# A minibinder for the C-terminal domain of Spo0A

The target was the C-terminal region of the sporulation initiation factor Spo0A from Ruminococcus.

Target sequence: MNNVVAIIVKTLLNLGIAPNTKGYHYLRDVIFMCVTSNEHITNFSKTLYAKLADKYQTSECSIERAVRHAIKSGWYRHNEELAEKIFMNTLQSTNDIPTNSVFISTVSEWIRINCADLL

Starting binder, 65 residues: NNMTSDERYKAQYESMVAEKEGAEEHEEFMRILLAAADPPMTFEEFQKLSLEEQIKLYIKMMKRV

Predicted starting complex, target first:
């Protein structure tokens, strides 16, 4: 369990997500839910944001905006080598900033595949 | 540019230490990383290290898959 959270934290920091942002905490939580869930998450934006909104006592819109801000502001600081490993099959280049949905699902799936023995 | 991964991690760490607004968040994620280290270390043990030693350990942890 601690290893899963540490992997998520390292991944977010390497993708340029600033830990002193609300979006960092939301991303860490939502990716943890995706990685540890055995269920196929198809409508994750609605379900996951609703859970976060309840936990953090805020709106889903506020969570979506905070996550978007964290991704956009961090994207130009990211480790390009790691970003290419994670996103090369979902983006045409690392110059394309992923959407919230693409970021969350792609990062979560990469962790599930590459860290399966820790789940 | 031409920064090595070590230089990038060092700059990242130094920036986080200097940022007073984010001090609570810095401690939180460091506790998470240190608990998962091999061997594990407490944040209190980590704080006793010099800045140079802290940076070396941070780099080691961040490069580990």

The site centred on a target helix bearing nonpolar Val5, Ala6, Val9 and Leu13 alongside Lys10 and Asn14. It continued through loop residues Pro19 and Asn20 to a helix carrying Tyr24, His25 and Arg28.

All structures and binding outcomes here are in silico predictions, with nothing measured. Each mutant was ranked against the baseline, the best design up to that point.

## Y9F

Y9F, in binder helix 1, ranked about level with the baseline and was not kept. Tyr9 had both lain against target Asn14 and hydrogen-bonded to it. Phenylalanine preserved only the packing, suggesting that the hydroxyl contributed little.

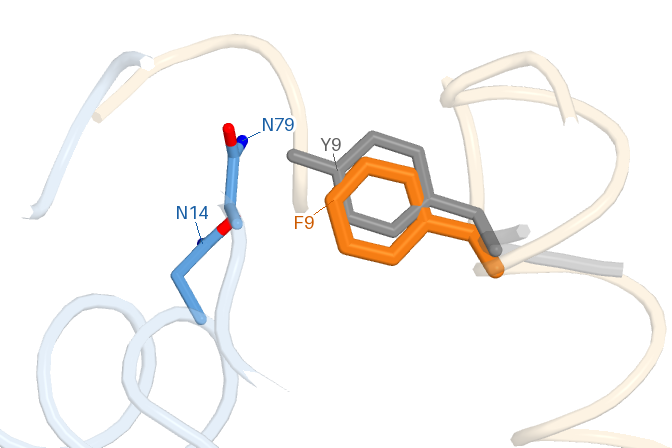
Y9F beside target Asn14 and Asn79, with the old side chain gray, the new one orange and target residues blue. Here and below, any dashes link polar atoms that lie close in one sampled model; the discussion ignores those that don't recur across predictions.

## E25N+Y58L

E25N+Y58L scored far below the baseline. In helix 2, Glu25 had rested on target Pro19 and Asn20, while Tyr58 in helix 4 only grazed target Leu13. The mutant had no reliable bound arrangement, and the effects of the two edits could not be separated.

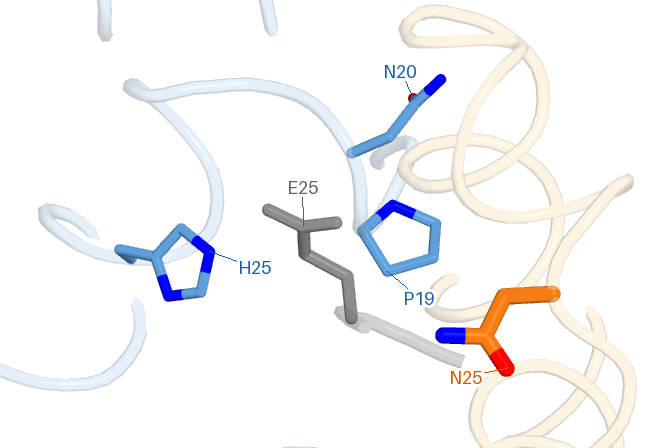
E25N laid onto the earlier design's pose, near target Pro19, Asn20 and His25.

## I32E

I32E was predicted to diminish binding sharply. Ile32, in helix 2, had covered target Val5, Ala6 and Val9, and the mutant could not be placed with confidence. A carboxylate there would probably have to shed water without gaining a polar partner.

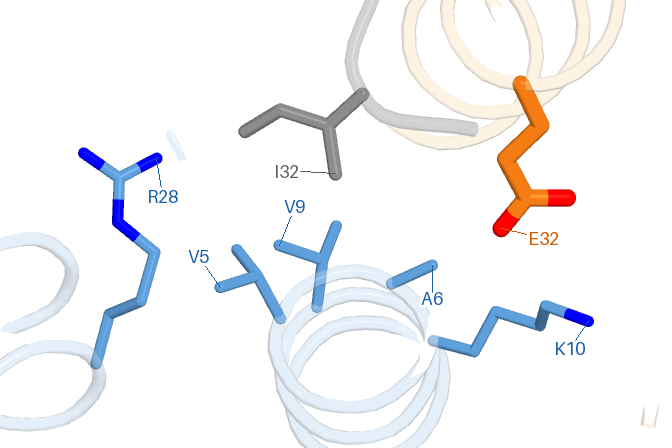
I32E overlaid on the earlier pose, with target Val5, Ala6, Val9, Lys10 and Arg28.

## E25D

E25D outperformed the baseline in silico and replaced it. Asp25 kept the packing against target Pro19 and Asn20 and added a hydrogen bond to target His25. Shortening the side chain by one methylene apparently positioned the same charge better.

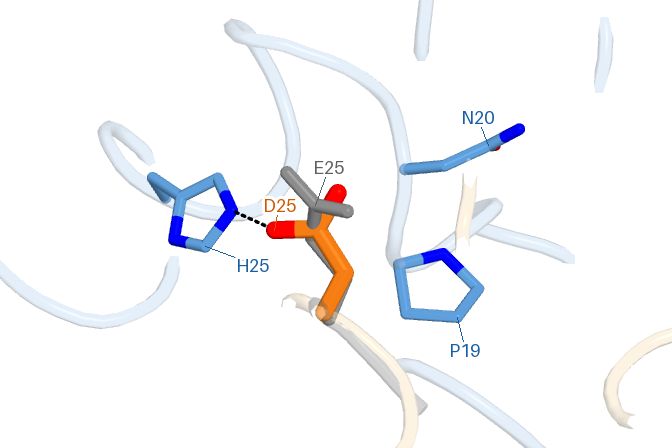
E25D with target Pro19, Asn20 and His25.

## L33F

L33F, in helix 2, ranked far worse. Leu33 had touched target Ala6, Val9 and Lys10, whereas phenylalanine exchanged the Ala6 contact for one with Leu13. Both side chains are hydrophobic, so the ring's size or shape was the likelier problem.

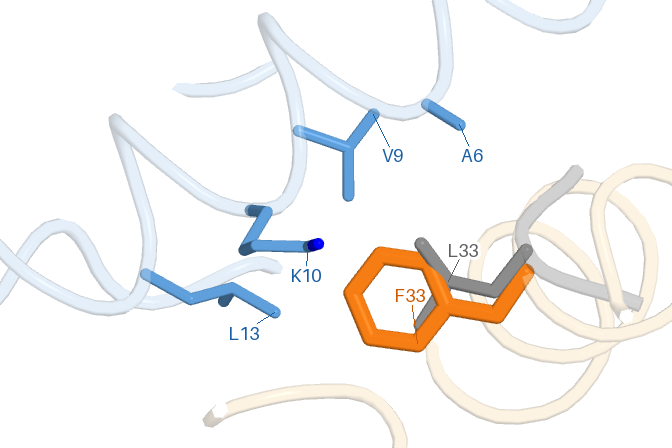
L33F among target Ala6, Val9, Lys10 and Leu13.

## N2K+I32F

N2K+I32F underperformed heavily in silico. Binder Asn2, in a loop, had made no lasting contact, while Ile32 had sat on target Val5, Ala6 and Val9. No dependable complex emerged. Location made I32F the stronger suspect, though this pair could not establish that.

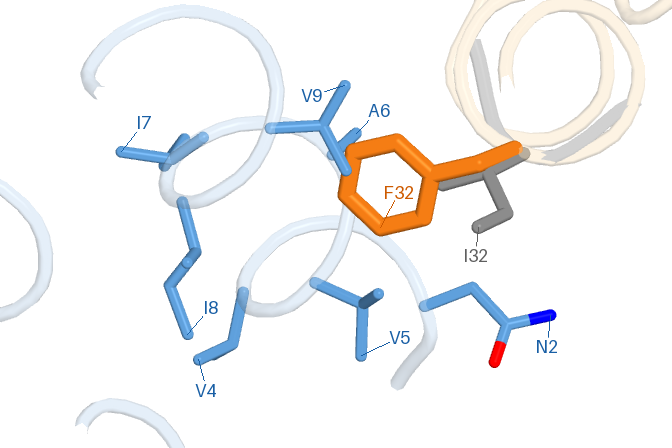
I32F superimposed on the earlier pose, near target Asn2 and Val4 through Val9.

## Y9S+M62Y

Y9S+M62Y scored far below the baseline. It removed the ring that met target Asn14 and replaced Met62, which had packed from helix 4 against target Lys10 and Leu13. The binding mode became uncertain, and lost packing, added bulk or both might have been responsible.

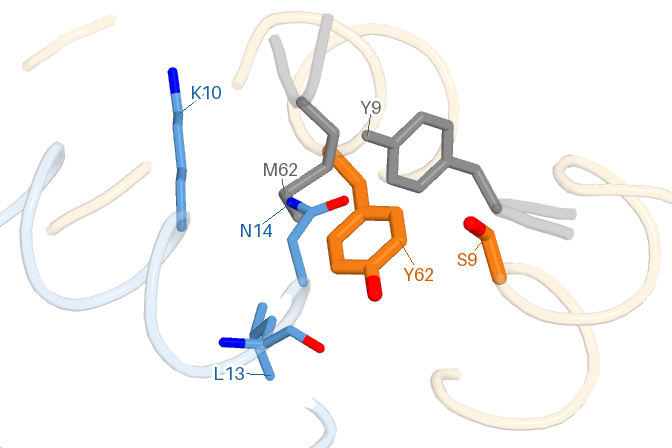
M62Y and Y9S with target Lys10, Leu13 and Asn14.

## F29M+L33H

F29M+L33H was predicted to diminish binding greatly. In helix 2, Phe29 had spanned target Leu13 and Pro19, but methionine met Val9, Lys10 and Leu13 instead. Binder His33 retained target Lys10 while losing Ala6 and Val9. A polar ring may have suited that surface poorly, although neither edit was tested alone.

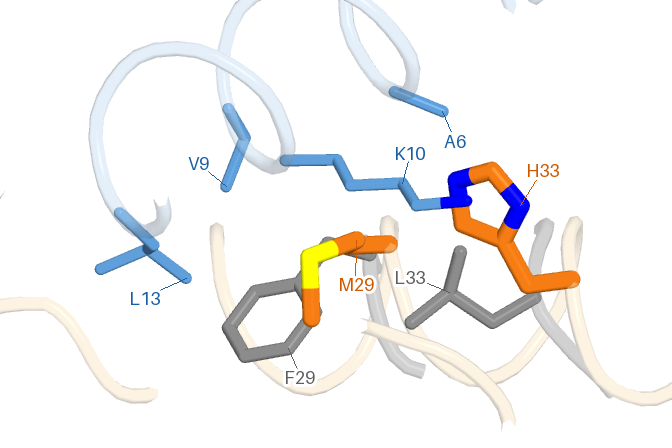
F29M+L33H, with the old binder laid onto the new pose, near target Ala6, Val9, Lys10 and Leu13.

## I32F

I32F alone also ranked far worse, so it needed no help from N2K. The fit against target Val5, Ala6 and Val9 gave way to an unresolved placement. Taken with I32E, this suggested that the patch required compact shape as well as nonpolar character.

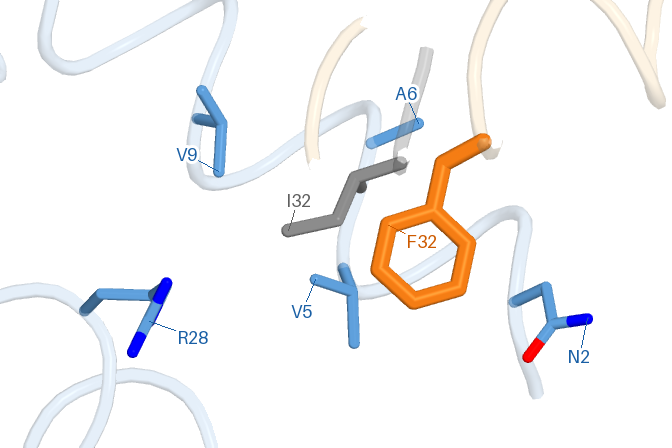
I32F with target Asn2, Val5, Ala6, Val9 and Arg28.

## M62R

M62R underperformed by a wide margin in silico. Methionine had lain across target Lys10 and Leu13, and no trustworthy pose was found with arginine. A large cation beside a lysine and a leucine plausibly brought both repulsion and a desolvation cost.

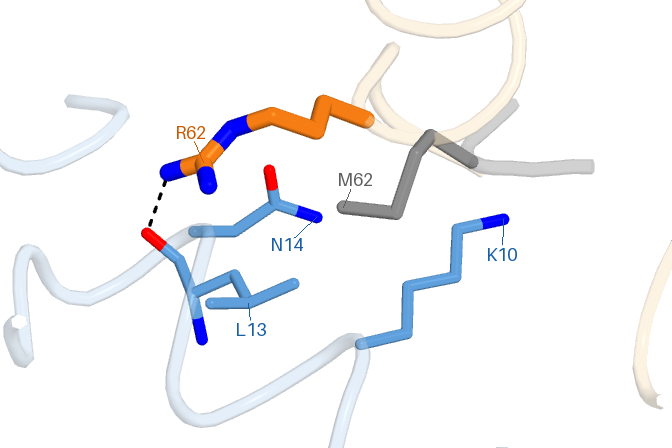
M62R beside target Lys10, Leu13 and Asn14.

## M62H

M62H scored far below the baseline, again without a convincing complex. Histidine is mostly neutral, so charge alone seemed unlikely to explain this position. Its rigid, polar ring probably could not follow target Lys10 and Leu13 as flexible methionine had.

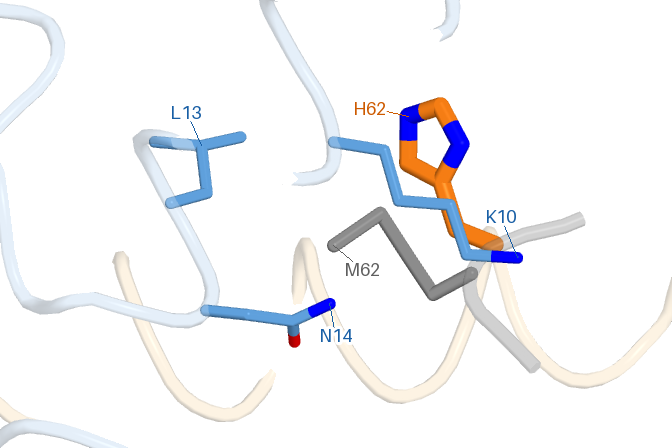
M62H near target Lys10, Leu13 and Asn14.

## I32E on the Asp25 baseline

I32E, repeated with Asp25 in the binder, again ranked far worse and lacked a well-defined pose. The added hydrogen bond to target His25 evidently could not offset placing a charge where isoleucine had covered target Val5, Ala6 and Val9.

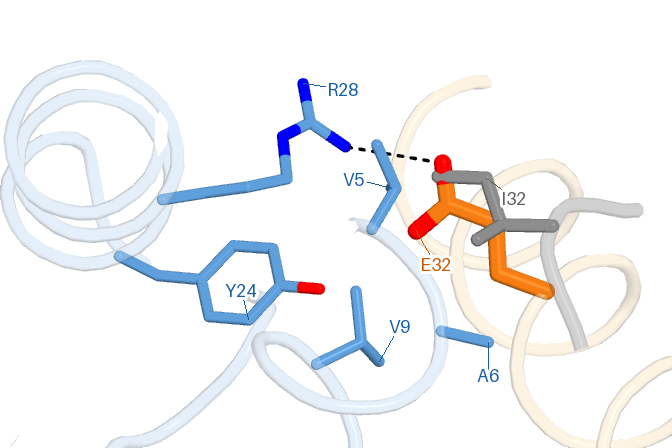
I32E with target Val5, Ala6, Val9, Tyr24 and Arg28.

## E19D

E19D, in a binder loop, was predicted to boost binding and was carried forward. Both acids hydrogen-bonded to target Asn20. Elsewhere, binder Gln12 gained packing against target Leu13 and binder His26 against target Pro19, while binder Leu33 lost target Ala6 and Val9. The shorter side chain may have settled the binder closer to the target loop.

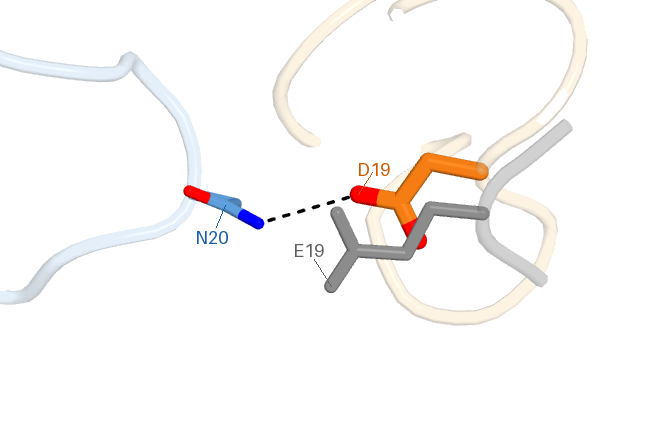
E19D beside target Asn20.

## M62S

M62S ranked worse, though by less than the other edits at this position. Serine only brushed target Lys10 and no longer reached Leu13. The hydrogen bond to target Asn14 passed from binder Tyr9 to Gln12, and binder Leu33 regained target Ala6. A small residue presumably sacrificed packing without forcing an ill-fitting group into the interface.

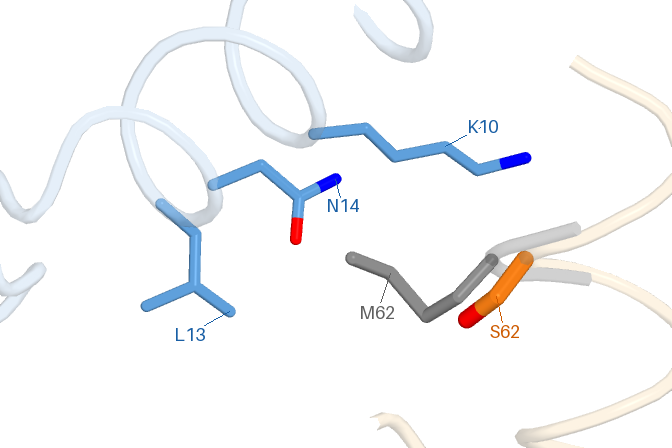
M62S with target Lys10, Leu13 and Asn14.

## L33I+R64E

L33I+R64E scored above the baseline, and both edits were kept. Ile33 touched target Lys10 as leucine had. In the binder's terminal loop, Arg64 had scarcely met that lysine, whereas Glu64 formed a backbone hydrogen bond with it. Binder Ala36 also gained contact with target Asn3, and binder Val65 with target Trp110. Reversing the charge near the lysine may have helped the tail settle, but neither edit could be credited alone.

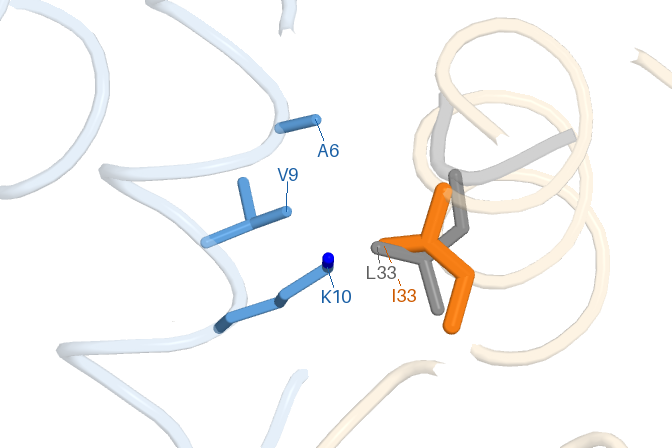
L33I with target Ala6, Val9 and Lys10.

## G22I+V65N

G22I+V65N, a pair of loop edits, underperformed severely in silico. Ile22 packed against target Asn20, which glycine had only skimmed, but binder Asp19 and His26 lost their contacts with that residue. Asn65 gave up valine's contact with target Trp110. Crowding in one loop or lost nonpolar packing in the other could account for the decline.

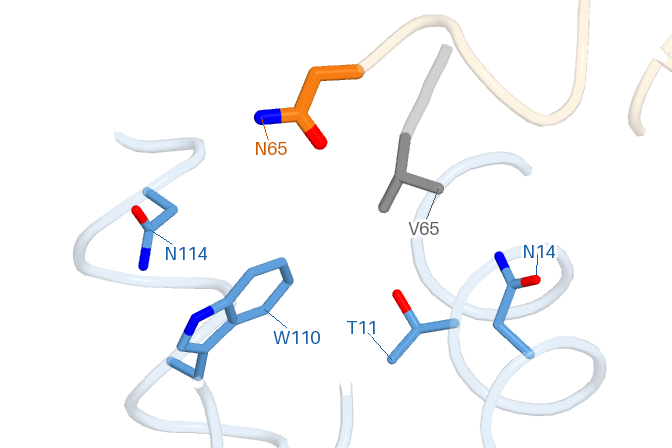
V65N near target Thr11, Asn14, Trp110 and Asn114.

## R8W

R8W, in helix 1, scored on a par with the baseline and was not adopted. Arg8 had hardly reached target Asn79, while tryptophan lay against target Asn14, His78 and Asn79. The contacts did not explain why this broader coverage brought no advantage.

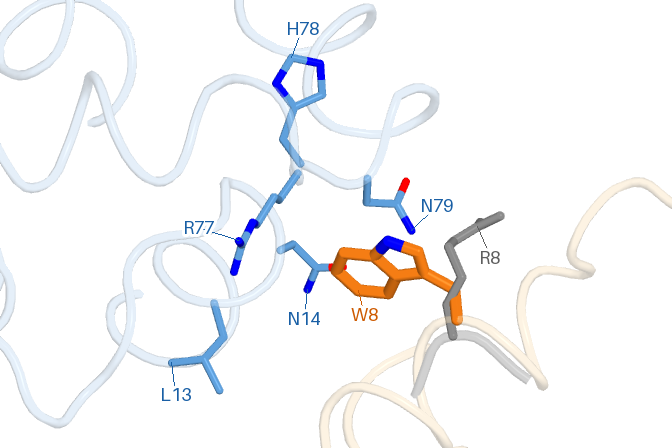
R8W with target Leu13, Asn14, Arg77, His78 and Asn79.

## F29K

F29K was predicted to diminish binding steeply. Phe29 had contacted target Val9, Leu13 and Pro19. Lysine lost Leu13, reached target Tyr24 and hydrogen-bonded to target Asn20, while binder Asp25 and His26 each lost a contact with the target loop. The new bond probably failed to repay the cost of bringing a charge into nonpolar surroundings.

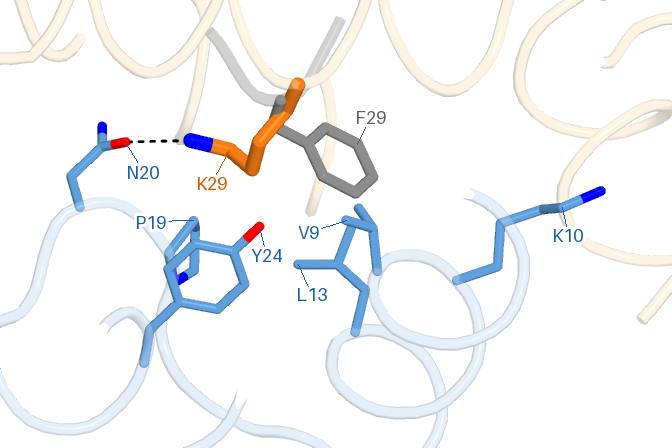
F29K among target Val9, Lys10, Leu13, Pro19, Asn20 and Tyr24.

## F29V

F29V ranked about the same as the baseline, which kept Phe29. Like lysine, valine met target Val9, Pro19 and Tyr24 and lost Leu13, with binder Ile33 picking up target Val9. Such similar packing with such different outcomes implied that nonpolar character mattered more here than an aromatic ring.

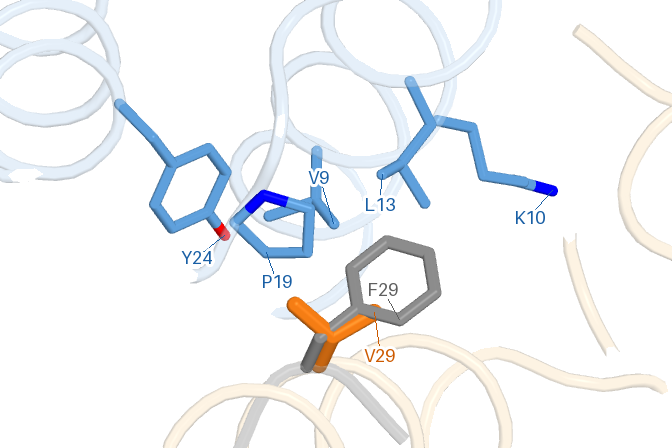
F29V among target Val9, Lys10, Leu13, Pro19 and Tyr24.

## The resulting design

The best design carried E19D+E25D+L33I+R64E. It ranked far better than the start, and its interface was predicted with confidence.

Final sequence: NNMTSDERYKAQYESMVADKEGAEDHEEFMRIILAAADPPMTFEEFQKLSLEEQIKLYIKMMKEV

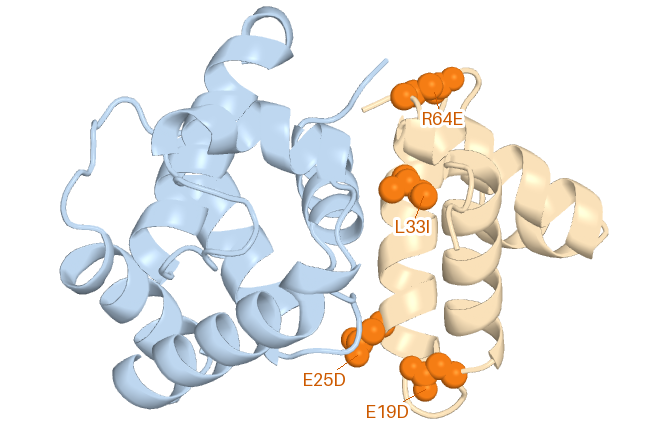
The final complex, with the target pale blue, the binder pale orange and side chains that differ from the start as orange spheres.

## What this target wants from a binder

The predictions favored a closely fitted nonpolar core: binder Ile32 over target Val5, Ala6 and Val9, flexible Met62 across target Lys10 and Leu13, and isoleucine or leucine at binder position 33. Position 29, facing target Val9 and Pro19, accepted phenylalanine or valine.

Around that core, they favored short acids, with binder Asp19 bonding to target Asn20 and binder Asp25 to target His25. The best design also held target Lys10 through backbone hydrogen bonds from Met61 and Glu64, and set Val65 against target Trp110. Its Glu28 kept a salt bridge with target Arg28, though no edit tested it. Either tyrosine or phenylalanine served at binder position 9, against target Asn14.

The predictions disfavored glutamate at binder position 32, lysine at 29, phenylalanine at 32 or 33, and charged or polar replacements for Met62. Extra bulk at position 8, on the rim, brought no predicted gain in binding.